# Substitutions in a minibinder against ZapA

The target is ZapA, a cell division protein from Bacteroidota. Its site is mostly helical, with nonpolar surfaces bordered by charged residues, and also takes in short strands and loops.

Target sequence: MSELIPITITVGDRSYRIKVEPEHEESVRKTARFIHDKVQEFKQQFAGKDMQDYVSMALIWFATQNAQQVQGQLLSQELEEGFNRLDAMLDKQIAALGAEGNA

Starting minibinder, 83 residues: MRPATPGELLLFFAAQANGVPPSAIEFDFDGYSPDELRALKRATRLYYEAVLDNSSPEGLEEAKGMSPEEHAAAVLERAKRRQ

In silico complex, binder last:
Amino acid sequence: MSELIPITITVGDRSYRIKVEPEHEESVRKTARFIHDKVQEFKQQFAGKDMQDYVSMALIWFATQNAQQVQGQLLSQELEEGFNRLDAMLDKQIAALGAEGNA
Amino acid sequence: MRPATPGELLLFFAAQANGVPPSAIEFDFDGYSPDELRALKRATRLYYEAVLDNSSPEGLEEAKGMSPEEHAAAVLERAKRRQ
């Protein structure tokens, strides 16, 4: 029985509605707080950019830090898995919305 | 219209660093327009490719004279030039 629970998290100035496995809820909430704080640190360090830039800097920073702490090869495998799952979710949603217009 | 940011990809990467696999997380995209979803898809690929380039042997060599934060800012500027 897999039941995902809905939670809302904030990153930067945007909220995300997600569903998580209950076993991981605490870790995801902790991750979201850490990400939010890192985005704010970039905002304080680099003037004259928008929030999209600060989120993107945090993304790149996380990937670089992960590579330095986790022996490079693990980084590329994990990044590919995460990218592929997100990209597939987006394709599925885009296709579903396009199909609604074909009646 | 919501701005296209890669916050979703950031969550996956940061969660993986804390031992949470991508399969444990699903996004609720209800309320996203088709245009917003397509913009998010393009931004996700752009920044994923920038991260791969930054993690290459050449990217890691380039980073040696910078703090990690300075390097992230430089990578972002290159990615914006590529559009």

All structures and outcomes here are computed predictions, not measurements, and real binding may differ. Each step alters the working design, the best so far, and is compared with it. Residues belong to the binder unless assigned to the target.

## Step 1

Q: What does F12W do in the first helix?

A: It ranks worse. F12 lies against target L86 and M89. Tryptophan keeps the methionine contact but trades the leucine for target G82 and R85, suggesting that the larger ring fits less well.

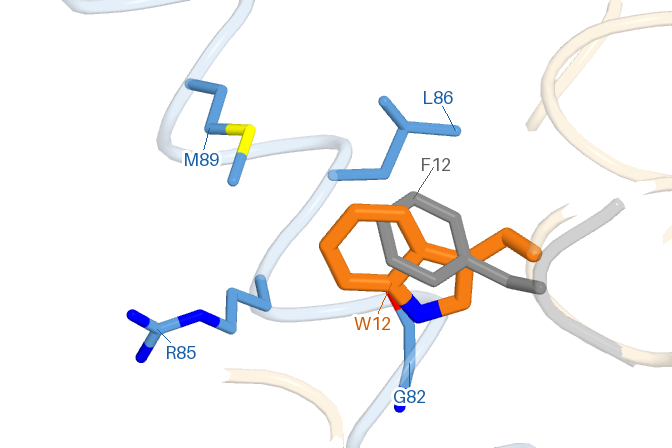
F12W, with the old side chain gray, the new one orange, and target G82, R85, L86 and M89 blue. The close-ups each come from a single predicted structure, whose polar contacts are dashed; the text counts only contacts that most of the models share.

## Step 2

Q: How do A24S and Y48L fare together?

A: The predicted effect is negative. Loop residue S24 keeps its backbone hydrogen bond to target E21 and adds another bond to it. In helix 2, Y48 spans target L79, E80 and F83, while leucine reaches only the last. That loss may outweigh the new bond.

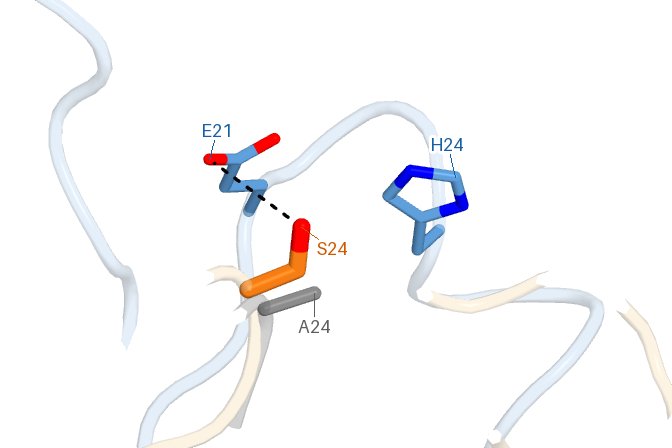
A24S beside target E21 and H24.

## Step 3

Q: What follows from the loop substitution P22A?

A: It is predicted to diminish binding. Proline rests on target E81, G82 and R85, whereas alanine offers just a backbone hydrogen bond to the arginine. The ring probably supplies both contact surface and loop stiffness.

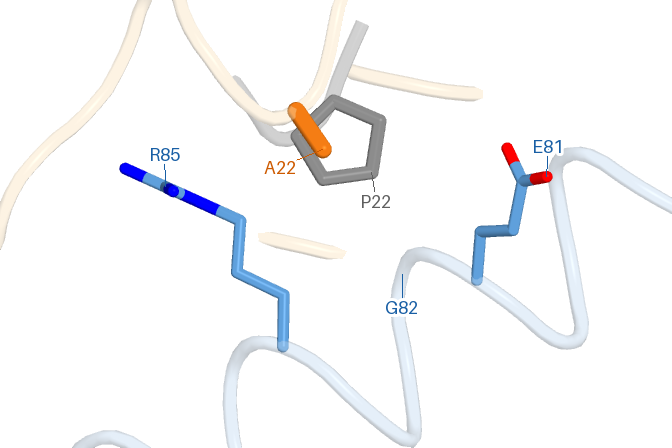
P22A near target E81, G82 and R85.

## Step 4

Q: Where does a variant with P21H, I25L and F27Y rank?

A: It ranks far worse, and the binder shifts on the target. Position 21 lets go of target H24. In the binder's strand, position 25 moves from target V28 to V20, and position 27 loses target Y16 and I18. The added hydroxyl may suit this largely nonpolar patch poorly, though any of the three could be responsible.

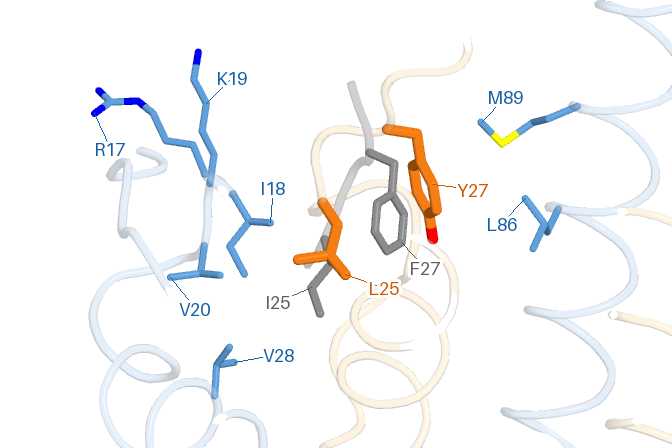
I25L and F27Y among target I18, V20, V28 and L86.

## Step 5

Q: What is expected of P22D with K41E?

A: The pair is predicted to be harmful. K41 in helix 2 forms salt bridges with target D87 and D91, and glutamate puts a like charge beside both, probably repelling them. D22 also gives up target E81 and G82, so the charge reversal may not act alone.

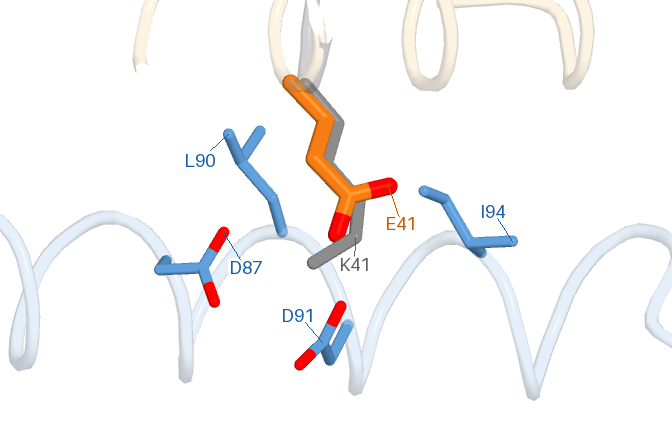
K41E facing target D87, L90, D91 and I94.

## Step 6

Q: How do L10R, Q16V and V20I compare with the working design?

A: They rank worse. L10 in helix 1 sits among target I35, A58 and L59. Arginine leaves the first two and hydrogen-bonds to target S56, plausibly because its charge is unsuited to that pocket. V16 exchanges a hydrogen bond to the backbone of target E78 for packing, and I20 adds target S27.

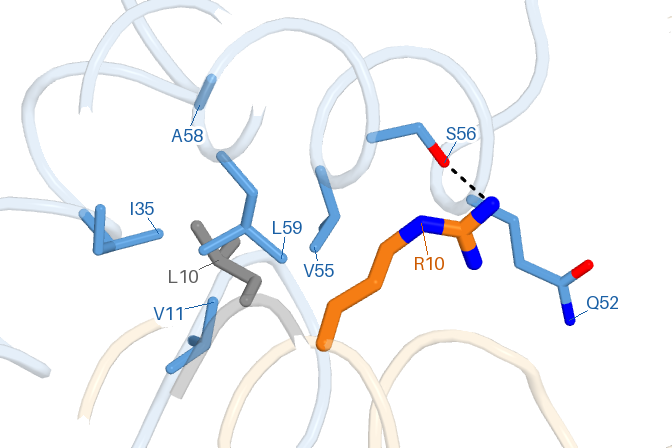
L10R with target I35, S56, A58 and L59.

## Step 7

Q: What happens with F27L and Y48S?

A: They are predicted to diminish binding. L27 only grazes target I18 and L86 and loses target Y16, while S48 no longer reaches target L79 or E80. Both smaller side chains probably leave gaps that the rings fill.

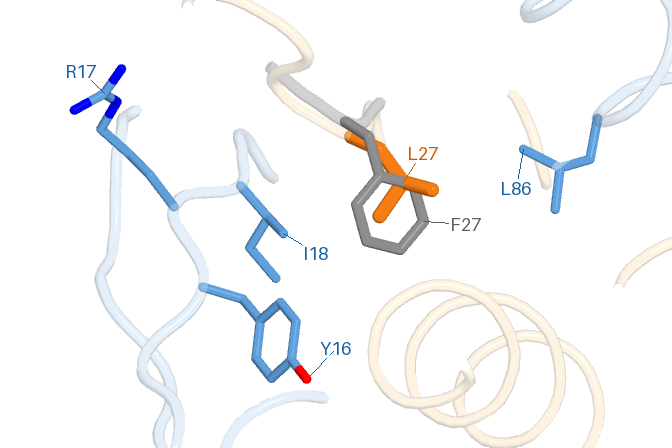
F27L beside target Y16, R17, I18 and L86.

## Step 8

Q: How does E69Y in helix 4 affect the design?

A: The predicted effect is neutral, and E69 stays. Tyrosine loses a salt bridge to target K38 and a hydrogen bond to target W61, but bonds to target E41 and lies along target F42, Q45 and F46. The exchanges appear to cancel.

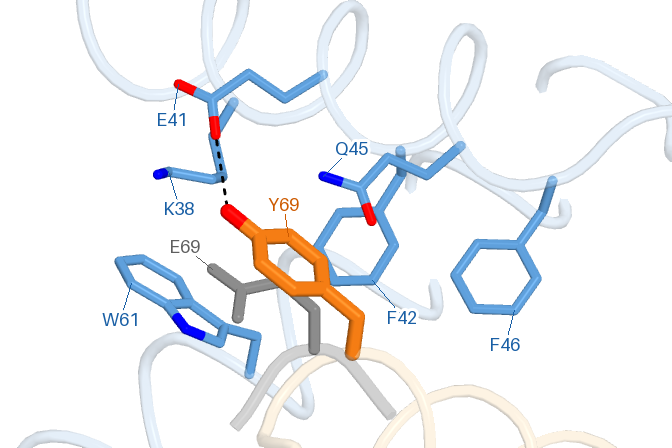
E69Y among target K38, E41, F42, Q45, F46 and W61.

## Step 9

Q: What comes of pairing N18I with I25N?

A: The predicted effect is strongly negative. I18, ending helix 1, touches target S27 but cannot keep asparagine's hydrogen bond to target T31. N25 loses the nonpolar contact with target V28. Each position seems to receive the chemistry that suits the other.

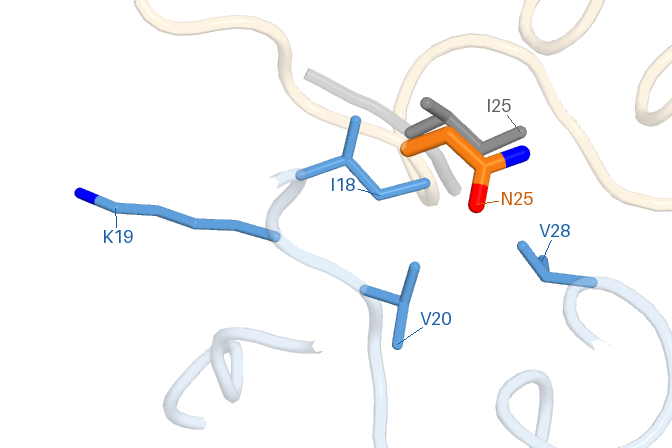
I25N near target I18, K19, V20 and V28.

## Step 10

Q: What does the hydroxyl added by F29Y do?

A: It is predicted to be harmful. This loop ring moves from target M89, L90 and Q93 to target L86 and L90, and L11 loses target I18. Accommodating the polar group may displace the ring.

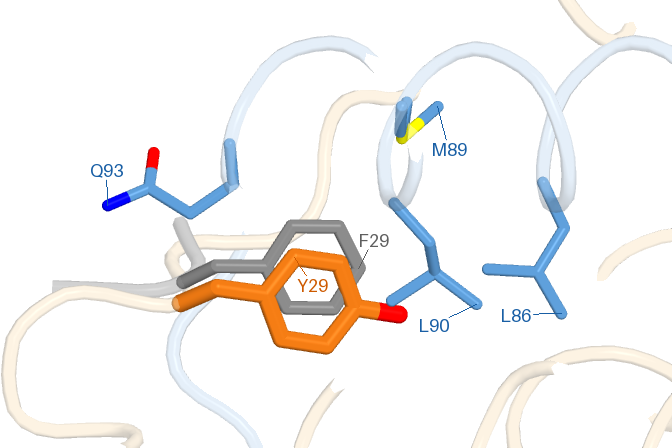
F29Y against target L86, M89, L90 and Q93.

## Step 11

Q: How does F12L fare?

A: It ranks better and enters the working design. Leucine keeps target L86 and releases target M89, while neighboring F13 gains target G82. Together with F12W, this suggests that less bulk here lets helix 1 settle more comfortably.

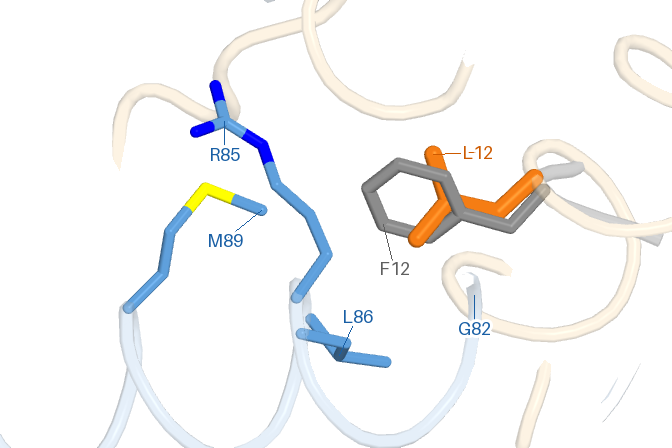
F12L beside target G82, R85, L86 and M89.

## Step 12

Q: What does T5G do in the opening loop?

A: It is predicted to be harmless, but is not kept. T5 now leans on target R14, which glycine hardly reaches. Small gains elsewhere, including a hydrogen bond from Y47 to target S56, may compensate.

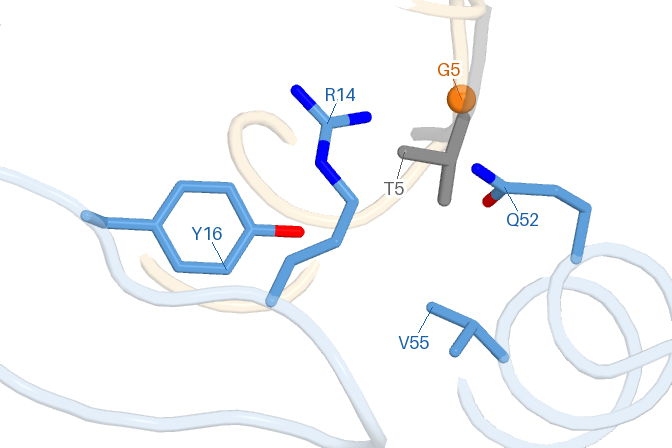
T5G near target R14, Y16, Q52 and V55.

## Step 13

Q: What is the joint effect of S23N, I25G and S55Q?

A: The variant ranks far worse. Positions 23 and 55 make little contact before or after. Glycine loses both I25's packing on target V28 and its backbone hydrogen bond to target R85. The binder shifts, and P6 leaves target V55, S56 and L59. A loosened strand is a plausible cause, though I25G is not tested alone.

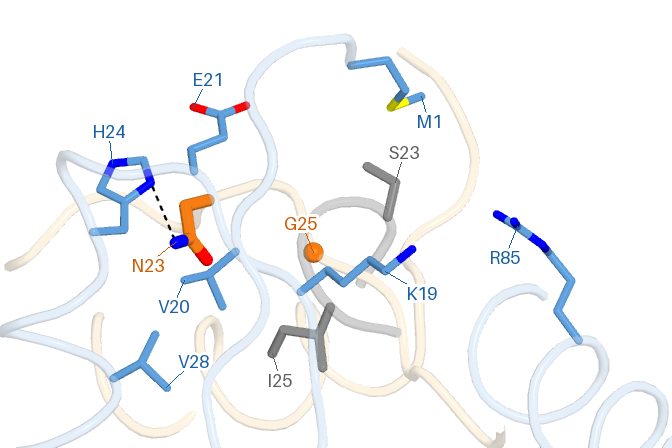
I25G and S23N with target K19, E21, V28 and R85.

## Step 14

Q: What is predicted for F13V in helix 1?

A: The predicted effect is negative. Phenylalanine touches target L59, F62, L79 and G82, while valine retains only target F62 and L79. It is probably too short, and its branching near the backbone is less suited to a helix.

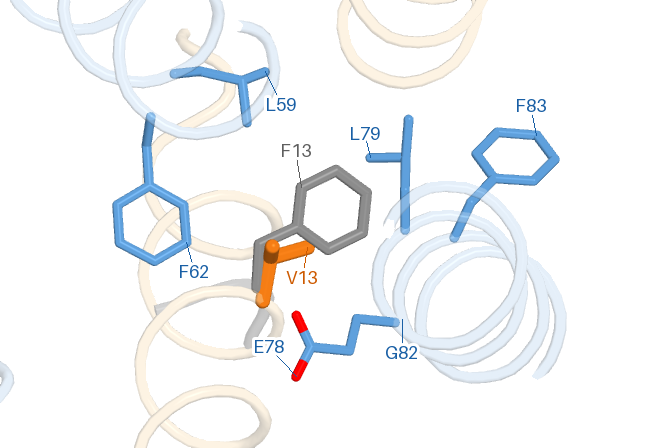
F13V among target L59, F62, L79 and G82.

## Step 15

Q: How do G7A and Y47G perform together?

A: They are predicted to boost binding, and both join the working design. A7 places a methyl group against target V11 and Y16, where glycine makes little contact, and may also steady helix 1. G47 in helix 2 gives up target S56. Alanine is the easier explanation, but neither substitution is isolated.

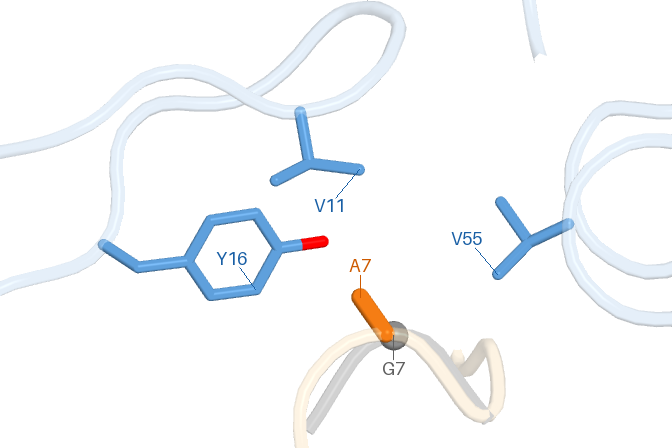
G7A beside target V11, Y16 and V55.

## Step 16

Q: Where do I25N and L40R leave the design?

A: It ranks worse. N25 keeps the backbone bond to target R85 but moves from target V28 to I18. R40 in helix 2 still touches target L90, yet brings positive charge close to target R14. Lost nonpolar packing and repulsion could both contribute.

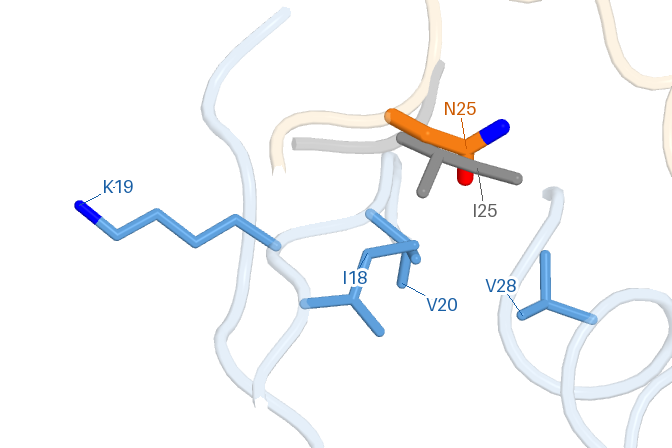
I25N with target I18, K19, V20 and V28.

## Step 17

Q: What results from S23D with T44A?

A: The rank is about the same, so neither is adopted. D23 approaches the like charge of target E21 with no evident net cost. In helix 2, A44 meets target F83 just as threonine does, suggesting that the hydroxyl is dispensable.

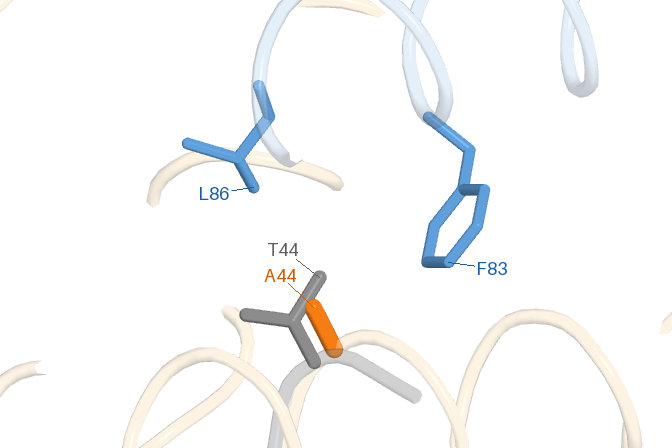
T44A next to target F83 and L86.

## Step 18

Q: What do F13L, N54A and S55L do together?

A: The predicted effect is positive, and all three are kept. L13 preserves the contacts F13 now makes with target F62, A63, L75 and L79, so reach may matter more than aromaticity. At the end of helix 2, A54 loses a hydrogen bond to target T64, while L55 gains packing there. L9 also picks up target G82 and L86. The credit cannot be divided among the three.

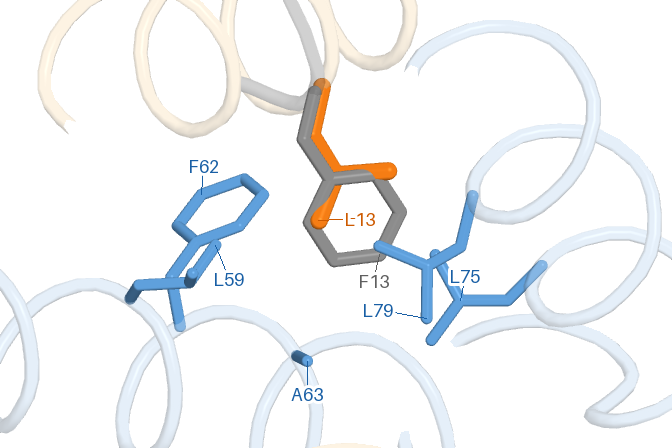
F13L among target L59, F62, A63, L75 and L79.

## The final design

The best design comes from step 18, carries G7A, F12L, F13L, Y47G, N54A and S55L, and ranks far better than the start. Its interface is predicted with confidence.

Final sequence: MRPATPAELLLLLAAQANGVPPSAIEFDFDGYSPDELRALKRATRLGYEAVLDALSPEGLEEAKGMSPEEHAAAVLERAKRRQ

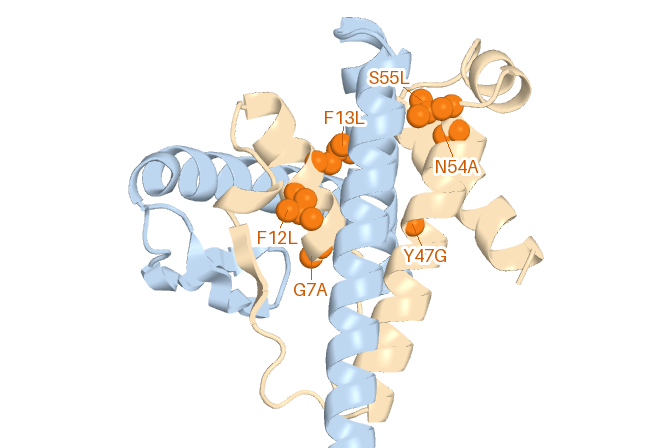
The final complex, with the target pale blue, the binder pale orange, and side chains that differ from the start as orange spheres.

## What ZapA wants from a binder

The predictions favor a largely nonpolar first helix with closely fitted side chains: A7 against target V11 and Y16, L10 by target I35 and L59, L12 on target L86, and L13 between target F62 and L79. Of the retained substitutions, only F12L is tested alone.

In the following loops and strand, they favor P22, I25 against target V28, and phenylalanine at 27 and 29. Helix 2 does best with K41 facing target D87 and D91, and a large ring at 48 covering target L79 and F83. Much of this evidence comes from combined substitutions. Positions 5, 23, 44 and 69 appear more tolerant.

The predictions disfavor tryptophan at 12, valine at 13, arginine at 10 or 40, and an acid at 41. Above all, they favor leaving I25 in place, since every combination that replaces it ranks worse or far worse.